The target was the SCP domain-containing protein from Parastrongyloides trichosuri.

Here is its sequence: MNKFQLLFLVLVICFKSAKSSQRQVNPNKVLNLLYEQHVMYRSWHQVDPLQIDPEIEIYAQNYSEYLAANRKNKVVHSHGPYGENILRSGTNIAEKLGSYYWYNEVKKLNFSKPEYNGGVGHFTQLVWKDTKKIGCGVSQSGGDVFTVCNYSPRGNFKSTLALKTNVLPRRKDSE

And here is the starting minibinder: MIFLSYSALRKRPKKIWDAYEKAVMNGNASGLLKLADKLESNDDDDDDDDLIALLISDDDDDDDDDVEIY

Computed backbone of the complex, before any changes:
């Protein structure tokens, strides 16, 4: 039994015994962190902040609610007109790390020869230069928090030129 | 009611938000969680060197094993 299986089993057992005291995520805390982090991460990568769009927020919130209502199913994308990042986590990670795990994929990207291999698509969408608008939503079911951010225009076009022009290196690395 | 935010980090000396950026780039989720907890304690006595120590500590803790990204 690997660490994931053991940790999950312990959480399930503890959850059953403490079900009446289960902590609920603070959605506004998560949303504020997500939006401030997008400003910060994009500024590191020399791109303008995204505009929060209420229509995209409604979309992302509705999809987070769908994910929470169907938490036993495999998480899939909404396949709408937006770029999309999804995080499934506990309450502490959602409230304290926000979009960190999406951004952390930056370590996998070679900016001299950028490619999508190695799982960098959450980072590249987050810092995509031609994306202008964002909306996020947060929902919880049981111990699972579903954090969704949607982006317009969507990024992550596969061409090397699109990747190079839209995913800039950190200012500190280009000095 | 104070939580981790970019604007809160920008109000601190540059050495703090430089250490924060380095912790992010190094993948130090444990240090970032400890910083968030420290800032939420509403302790006005937070020493800059103590905050930096949280950001450079490297625990072998597997706290991020329950994360799924899509």
């Amino acid at each position: 039994m690997n660490k994931f299986q053991l940790l999950f089993l312990v959480l399930v057992i503890c959850f059953k015994s403490a079900k009446s005291s289960q902590r609920q995520v603070n959605p506004n805390k998560v949303l504020n962190l997500l939006y401030e982090q997008h400003v910060m991460y994009r500024s590191w990568h020399q791109v303008d902040p995204l505009q929060i769009d209420p229509e995209i927020e409604i979309y992302a919130q509705n999809y987070s609610e769908y994910l929470a209502a169907n938490r036993k199913n495999k998480v899939v994308h909404s396949h709408g007109p937006y770029g999309e990042n999804i995080l499934r986590s506990g309450t502490n990670i959602a409230e304290k790390l926000g979009s960190y795990y999406w951004y952390n994929e930056v370590k996998k990207l070679n900016f001299s020869k950028p490619e999508y291999n190695g799982g960098v698509g959450h980072f590249t969408q987050l810092v995509w230069k031609d994306t202008k608008k964002i909306g996020c939503g947060v929902s919880q079911s049981g111990g699972d928090v579903f954090t969704v951010c949607n982006y317009s225009p969507r990024g992550n076009f596969k061409s090397t030129l699109a990747l190079k022009t839209n995913v800039l290196p950190r200012r500190k690395d280009s000095e | 009611m104070i939580f981790l935010s970019y604007s809160a980090l920008r109000k601190r000396p540059k050495k703090i938000w430089d250490a924060y950026e380095k912790a992010v780039m190094n993948g130090n989720a444990s240090g970032l969680l400890k910083l968030a907890d420290k800032l939420e304690s509403n302790d006005d006595d937070d020493d800059d060197d103590d905050l930096i120590a949280l950001l450079i500590s490297d625990d072998d803790d597997d706290d991020d094993d329950d994360v799924e990204i899509y």

All the structures and binding effects that follow were predicted by computer, and none was measured in a laboratory.

We begin with Y6I+G27T+A36W+D66M, for which predicted affinity fell sharply. In the starting binder, Y6 had rested on target M40, A36 had met target K96, and the backbone of loop residue G27 had hydrogen-bonded to target Y100. The mutant could not be placed reliably, so no single mutation could be blamed.

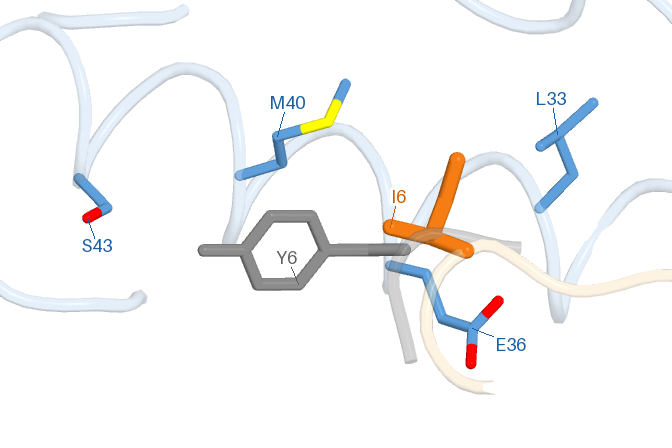
Y6I near target L33, E36 and M40, with the old side chain gray, the new one orange and target residues blue. Dashes in these pictures mark polar contacts in a single prediction; the text follows the consensus of the predictions, so the two can differ.

With F3I+M25Q+A29P+L55I, the modelled interaction got much weaker than the start's, again with no trustworthy pose. Binder F3 had leaned on target K29, M25 on target Y103, V106 and R170, and A29 on target Y100. Proline may have disturbed the binder's third helix, or polar glutamine may have suited the methionine's largely greasy site poorly.

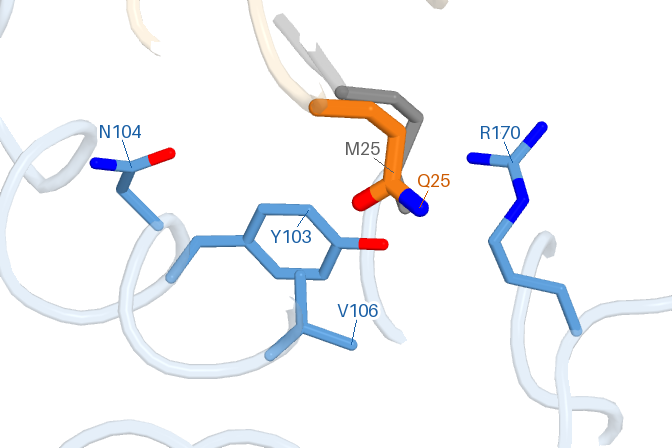
M25Q beside target Y103, V106 and R170.

W17Y+D37S left predicted affinity about level. In the binder's second helix, Y17 gained a hydrogen bond to target W44, while in the third, S37 replaced a salt bridge to target K96 with a hydrogen bond. Gain and loss may have cancelled, and the start remained the running best.

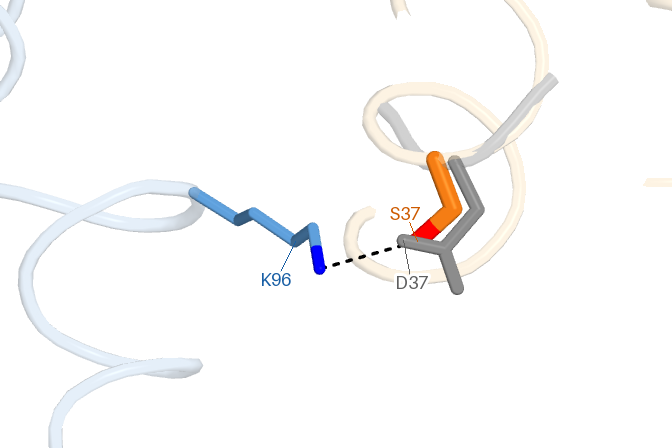
D37S beside target K96.

Next came F3L+L4Q+V24I+G27F, computed to be strongly unfavorable. Binder V24 had nestled among the target's aromatic W44, Y100 and Y103, with G27 in the loop just beyond. Larger side chains might have crowded that patch, but without a dependable pose this was only a guess.

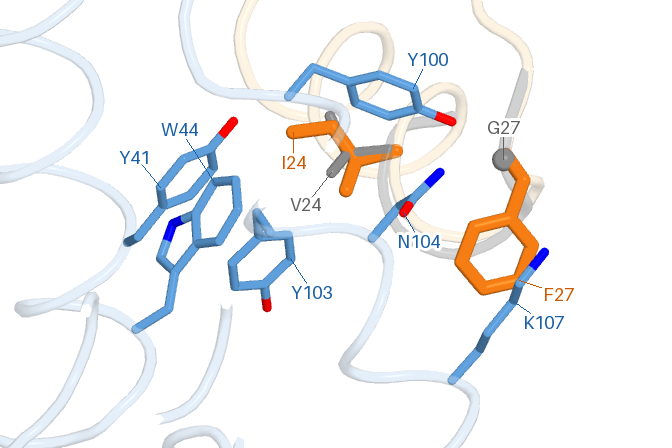
V24I+G27F among target W44, Y100 and Y103.

For D66G+I69A, the predicted effect was roughly neutral, and the pair was not kept. In the binder's terminal strand, I69 had lain against target Y101 and H122, whereas alanine only grazed the surface, and neighboring E68 lost its salt bridge to target R88. New contacts elsewhere, including a backbone hydrogen bond from binder S7 to target E36, may have compensated.

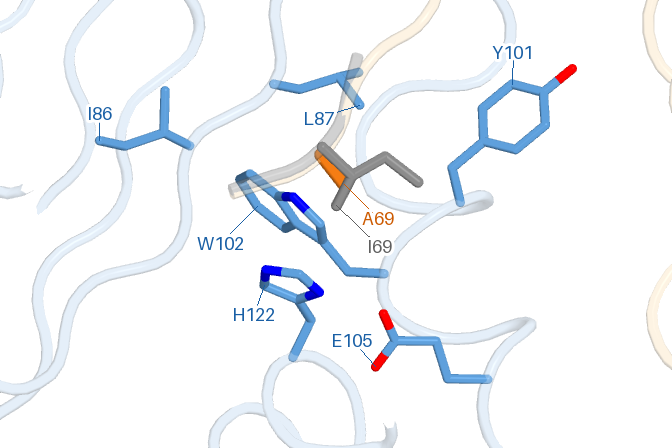
I69A near target I86, Y101, W102 and H122.

L4F+M25Q+A36G+E68K made predicted affinity fall far below the start's, and no credible complex emerged. It repeated the glutamine at binder position 25, put flexible glycine into the third helix, and reversed the charge facing target R88. Those effects could not be separated.

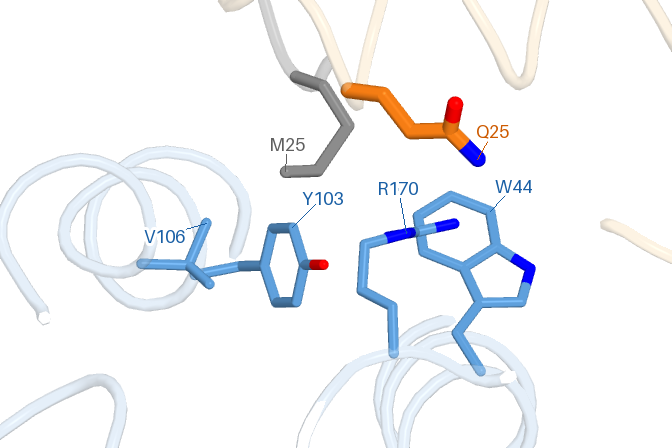
M25Q with target W44, Y103, V106 and R170.

With L4F+Y6I, the modelled interaction got stronger. In the binder's first helix, Y6 had rested on target M40 alone, but I6 reached target L33, E36, Q37 and M40 and made a backbone hydrogen bond to E36. Binder S7 also hydrogen-bonded to that glutamate, although binder Y20 lost touch with target W44.

The compact, branched isoleucine probably fitted the target's helix more closely than a tyrosine ring. Binder F4 only brushed the surface, but neither mutation was tested alone. Both went into the new running best.

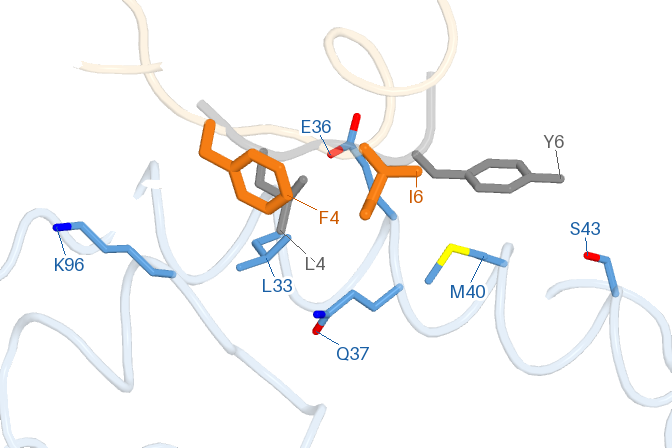
L4F+Y6I near target L33, E36, Q37, M40 and K96.

On that background, W17Y+D65A+D66G+E68R was computed to be favorable. Binder Y17 retained the contact that tryptophan now had with target M40 and added a hydrogen bond to target W44. Binder R68 gave up the salt bridge to target R88 but preserved the bond between their backbones, which needs no particular side chain. Loop positions 65 and 66 made little contact before or after.

Elsewhere, binder F4 settled onto target L33, binder L33 onto target I93, and binder I69 onto target W102. This broader packing may have contributed, and all four mutations joined the running best.

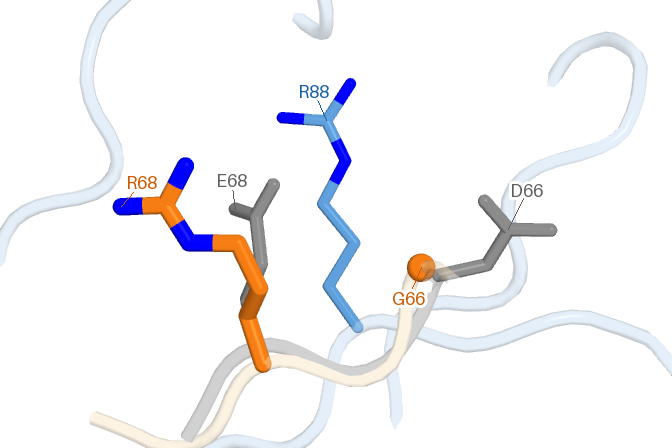
D66G+E68R beside target R88.

The predicted effect of I6V+Y17R+Y20E+E21A was strongly negative, and the pose became uncertain. Binder I6, Y17 and Y20 had all touched target M40, while E21 had lain against target W44 and formed salt bridges with target R170 and K172. Putting charges beside a methionine while removing those salt bridges plausibly cost too much.

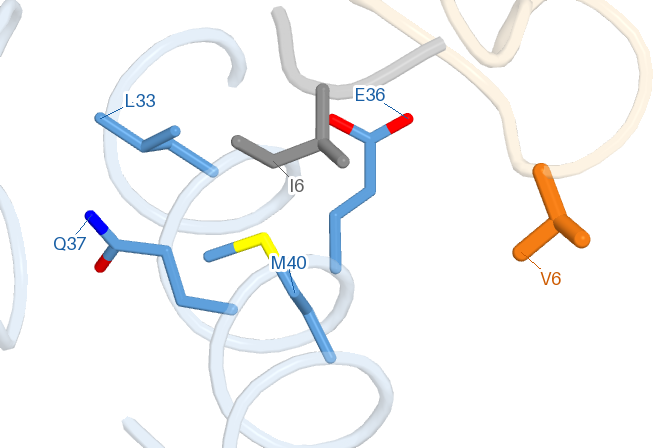
I6V, laid onto the earlier design's pose, with target L33, E36, Q37 and M40.

For F4L+R68A, predicted affinity fell, and the running best stood. Binder F4 had sat against target L33, which leucine merely skimmed, and binder D37 lost its packing against target K96. Binder A68 kept the backbone bond to target R88. That pointed toward the missing phenyl ring, without ruling out a role for the arginine.

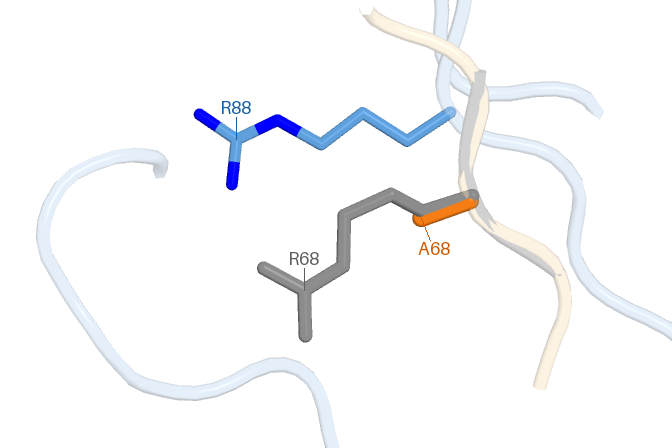
R68A beside target R88.

A29L+A36L made the modelled interaction much weaker. Both positions lay in the binder's third helix: L29 met target L97 instead of Y100, while L36 stayed against target K96. In the neighboring helix, binder E21 lost its salt bridge to target R170, and M25 lost target Y103. The extra bulk may have pushed that helix out of its seat.

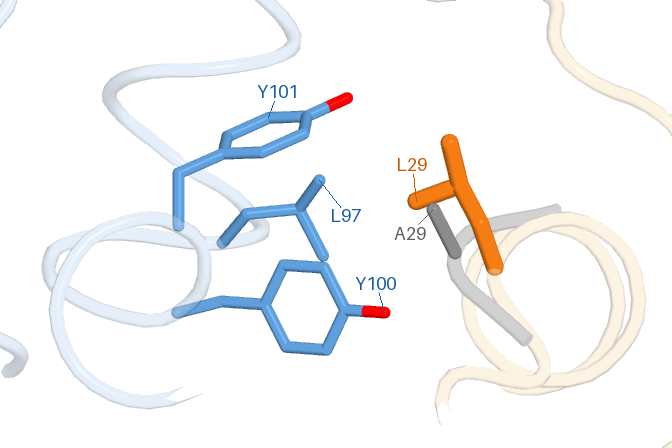
A29L near target L97, Y100 and Y101.

Then came R10L+D63V, and predicted affinity rose. In the binder's first helix, R10 had only grazed target M40, and leucine made no lasting contact. In the binder's acidic loop, V63 lightly touched target I93 and Y101, where aspartate had brushed just I93. These faint contacts did not explain the gain, but the mutant became the running best.

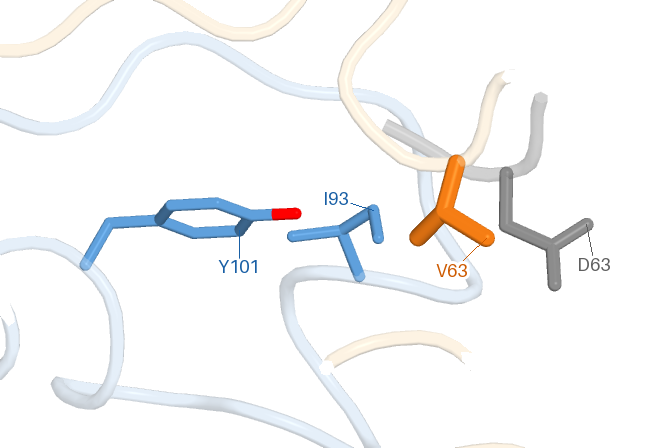
D63V near target I93 and Y101.

F3L+I6T+A36P+I69Y was computed to be highly unfavorable. The binder adopted a different pose, with T6 against target P54 and E57 and Y69 just reaching target Y82 and R154, away from their former partners. A proline within the third helix, or the replacement of two well-packed isoleucines, could have undone the original fit.

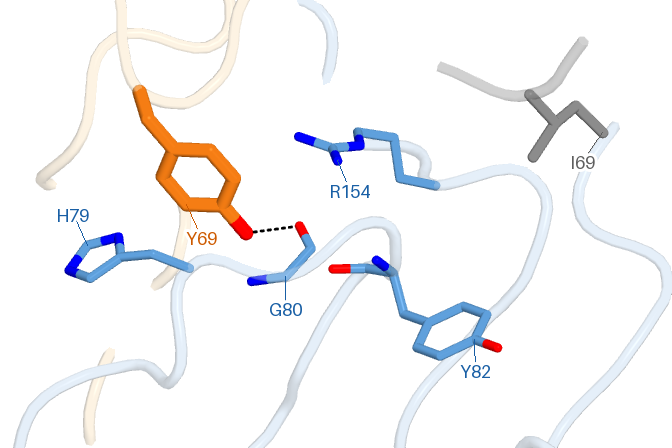
I69Y, with the old binder laid onto the new pose, near target H79, Y82 and R154.

With L33Y+D64N, the modelled interaction hardly changed, and neither mutation was kept. Binder Y33 gained packing and a hydrogen bond with target N92 but lost target L97, perhaps an even trade. Binder N64 touched and hydrogen-bonded to target Y101 as aspartate had, suggesting that this contact needed no charge.

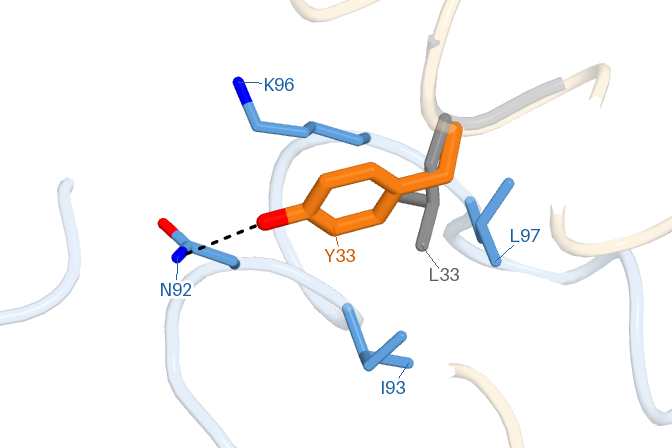
L33Y among target N92, I93, K96 and L97.

For Y20N+M25L, predicted affinity fell steeply, and the pair was dropped. In the binder's second helix, Y20 had rested on target M40, but the shorter, polar asparagine found no regular partner. Binder L25 still met target Y103 and R170, yet no longer reached target V106 as the longer methionine had. Each mutation removed a hydrophobic contact, and either loss, or both, may have been responsible.

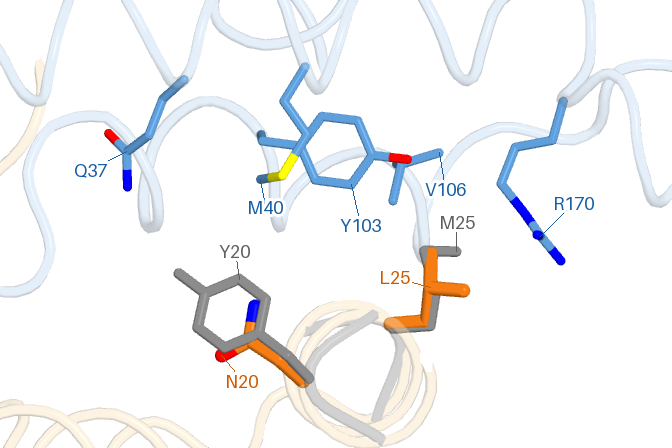
Y20N+M25L near target M40, Y103, V106 and R170.

F3Y+I16V had essentially no predicted effect, so the running best stayed. Binder Y3 leaned on target K29 just as phenylalanine had, and position 16 made no sustained target contact as either isoleucine or valine.

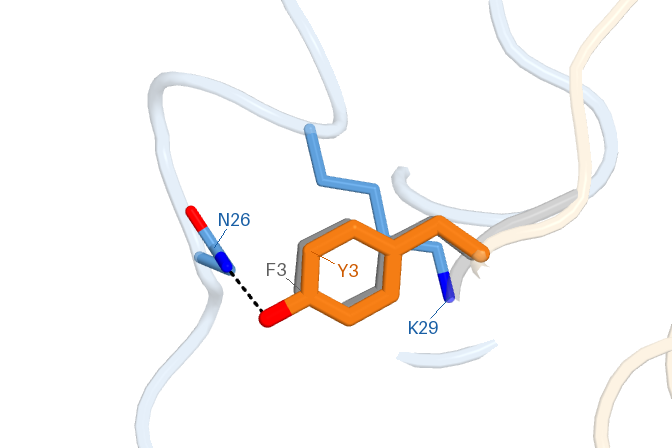
F3Y near target N26 and K29.

The best design overall therefore carried L4F+Y6I+R10L+W17Y+D63V+D65A+D66G+E68R. Its predicted affinity was far above the start's, and its interface was modelled with confidence.

Here is its sequence: MIFFSISALLKRPKKIYDAYEKAVMNGNASGLLKLADKLESNDDDDDDDDLIALLISDDDDDVDAGVRIY

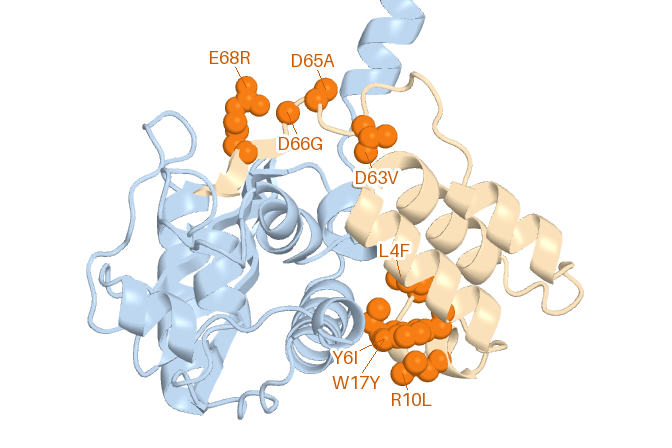
The whole final complex, with the target pale blue, the binder pale orange and the side chains that differ from the start as orange spheres.

So what did this target want? Along the target helix bearing L33, E36 and M40, the predictions favored phenylalanine at binder position 4 together with isoleucine at 6, a hydrogen-bonding serine at 7, and tyrosines at 17 and 20. Around target W44, Y100 and Y103, the favored designs kept hydrophobic V24 and M25 and small G27 and A29, with binder L32 and L33 covering target L97 and another alanine at 36.

Those designs also matched the target's basic residues with acids: binder D18 and E21 at the K172 and R170 patch, and binder D37 and E40 at K96 and K29. The binder's terminal strand paired its backbone with target I86 and R88, and tolerated losing the salt bridge at 68 or shrinking I69. Leucine at 10 and valine at 63 were favored as a pair, for unclear reasons.

The predictions argued against enlarging binder positions 29 and 36 together, and against combinations that put proline in the third helix or replaced G27. They also disfavored the combinations that changed binder Y20 or M25. Since every mutation came with others, these cautions applied more firmly to the combinations than to any one residue.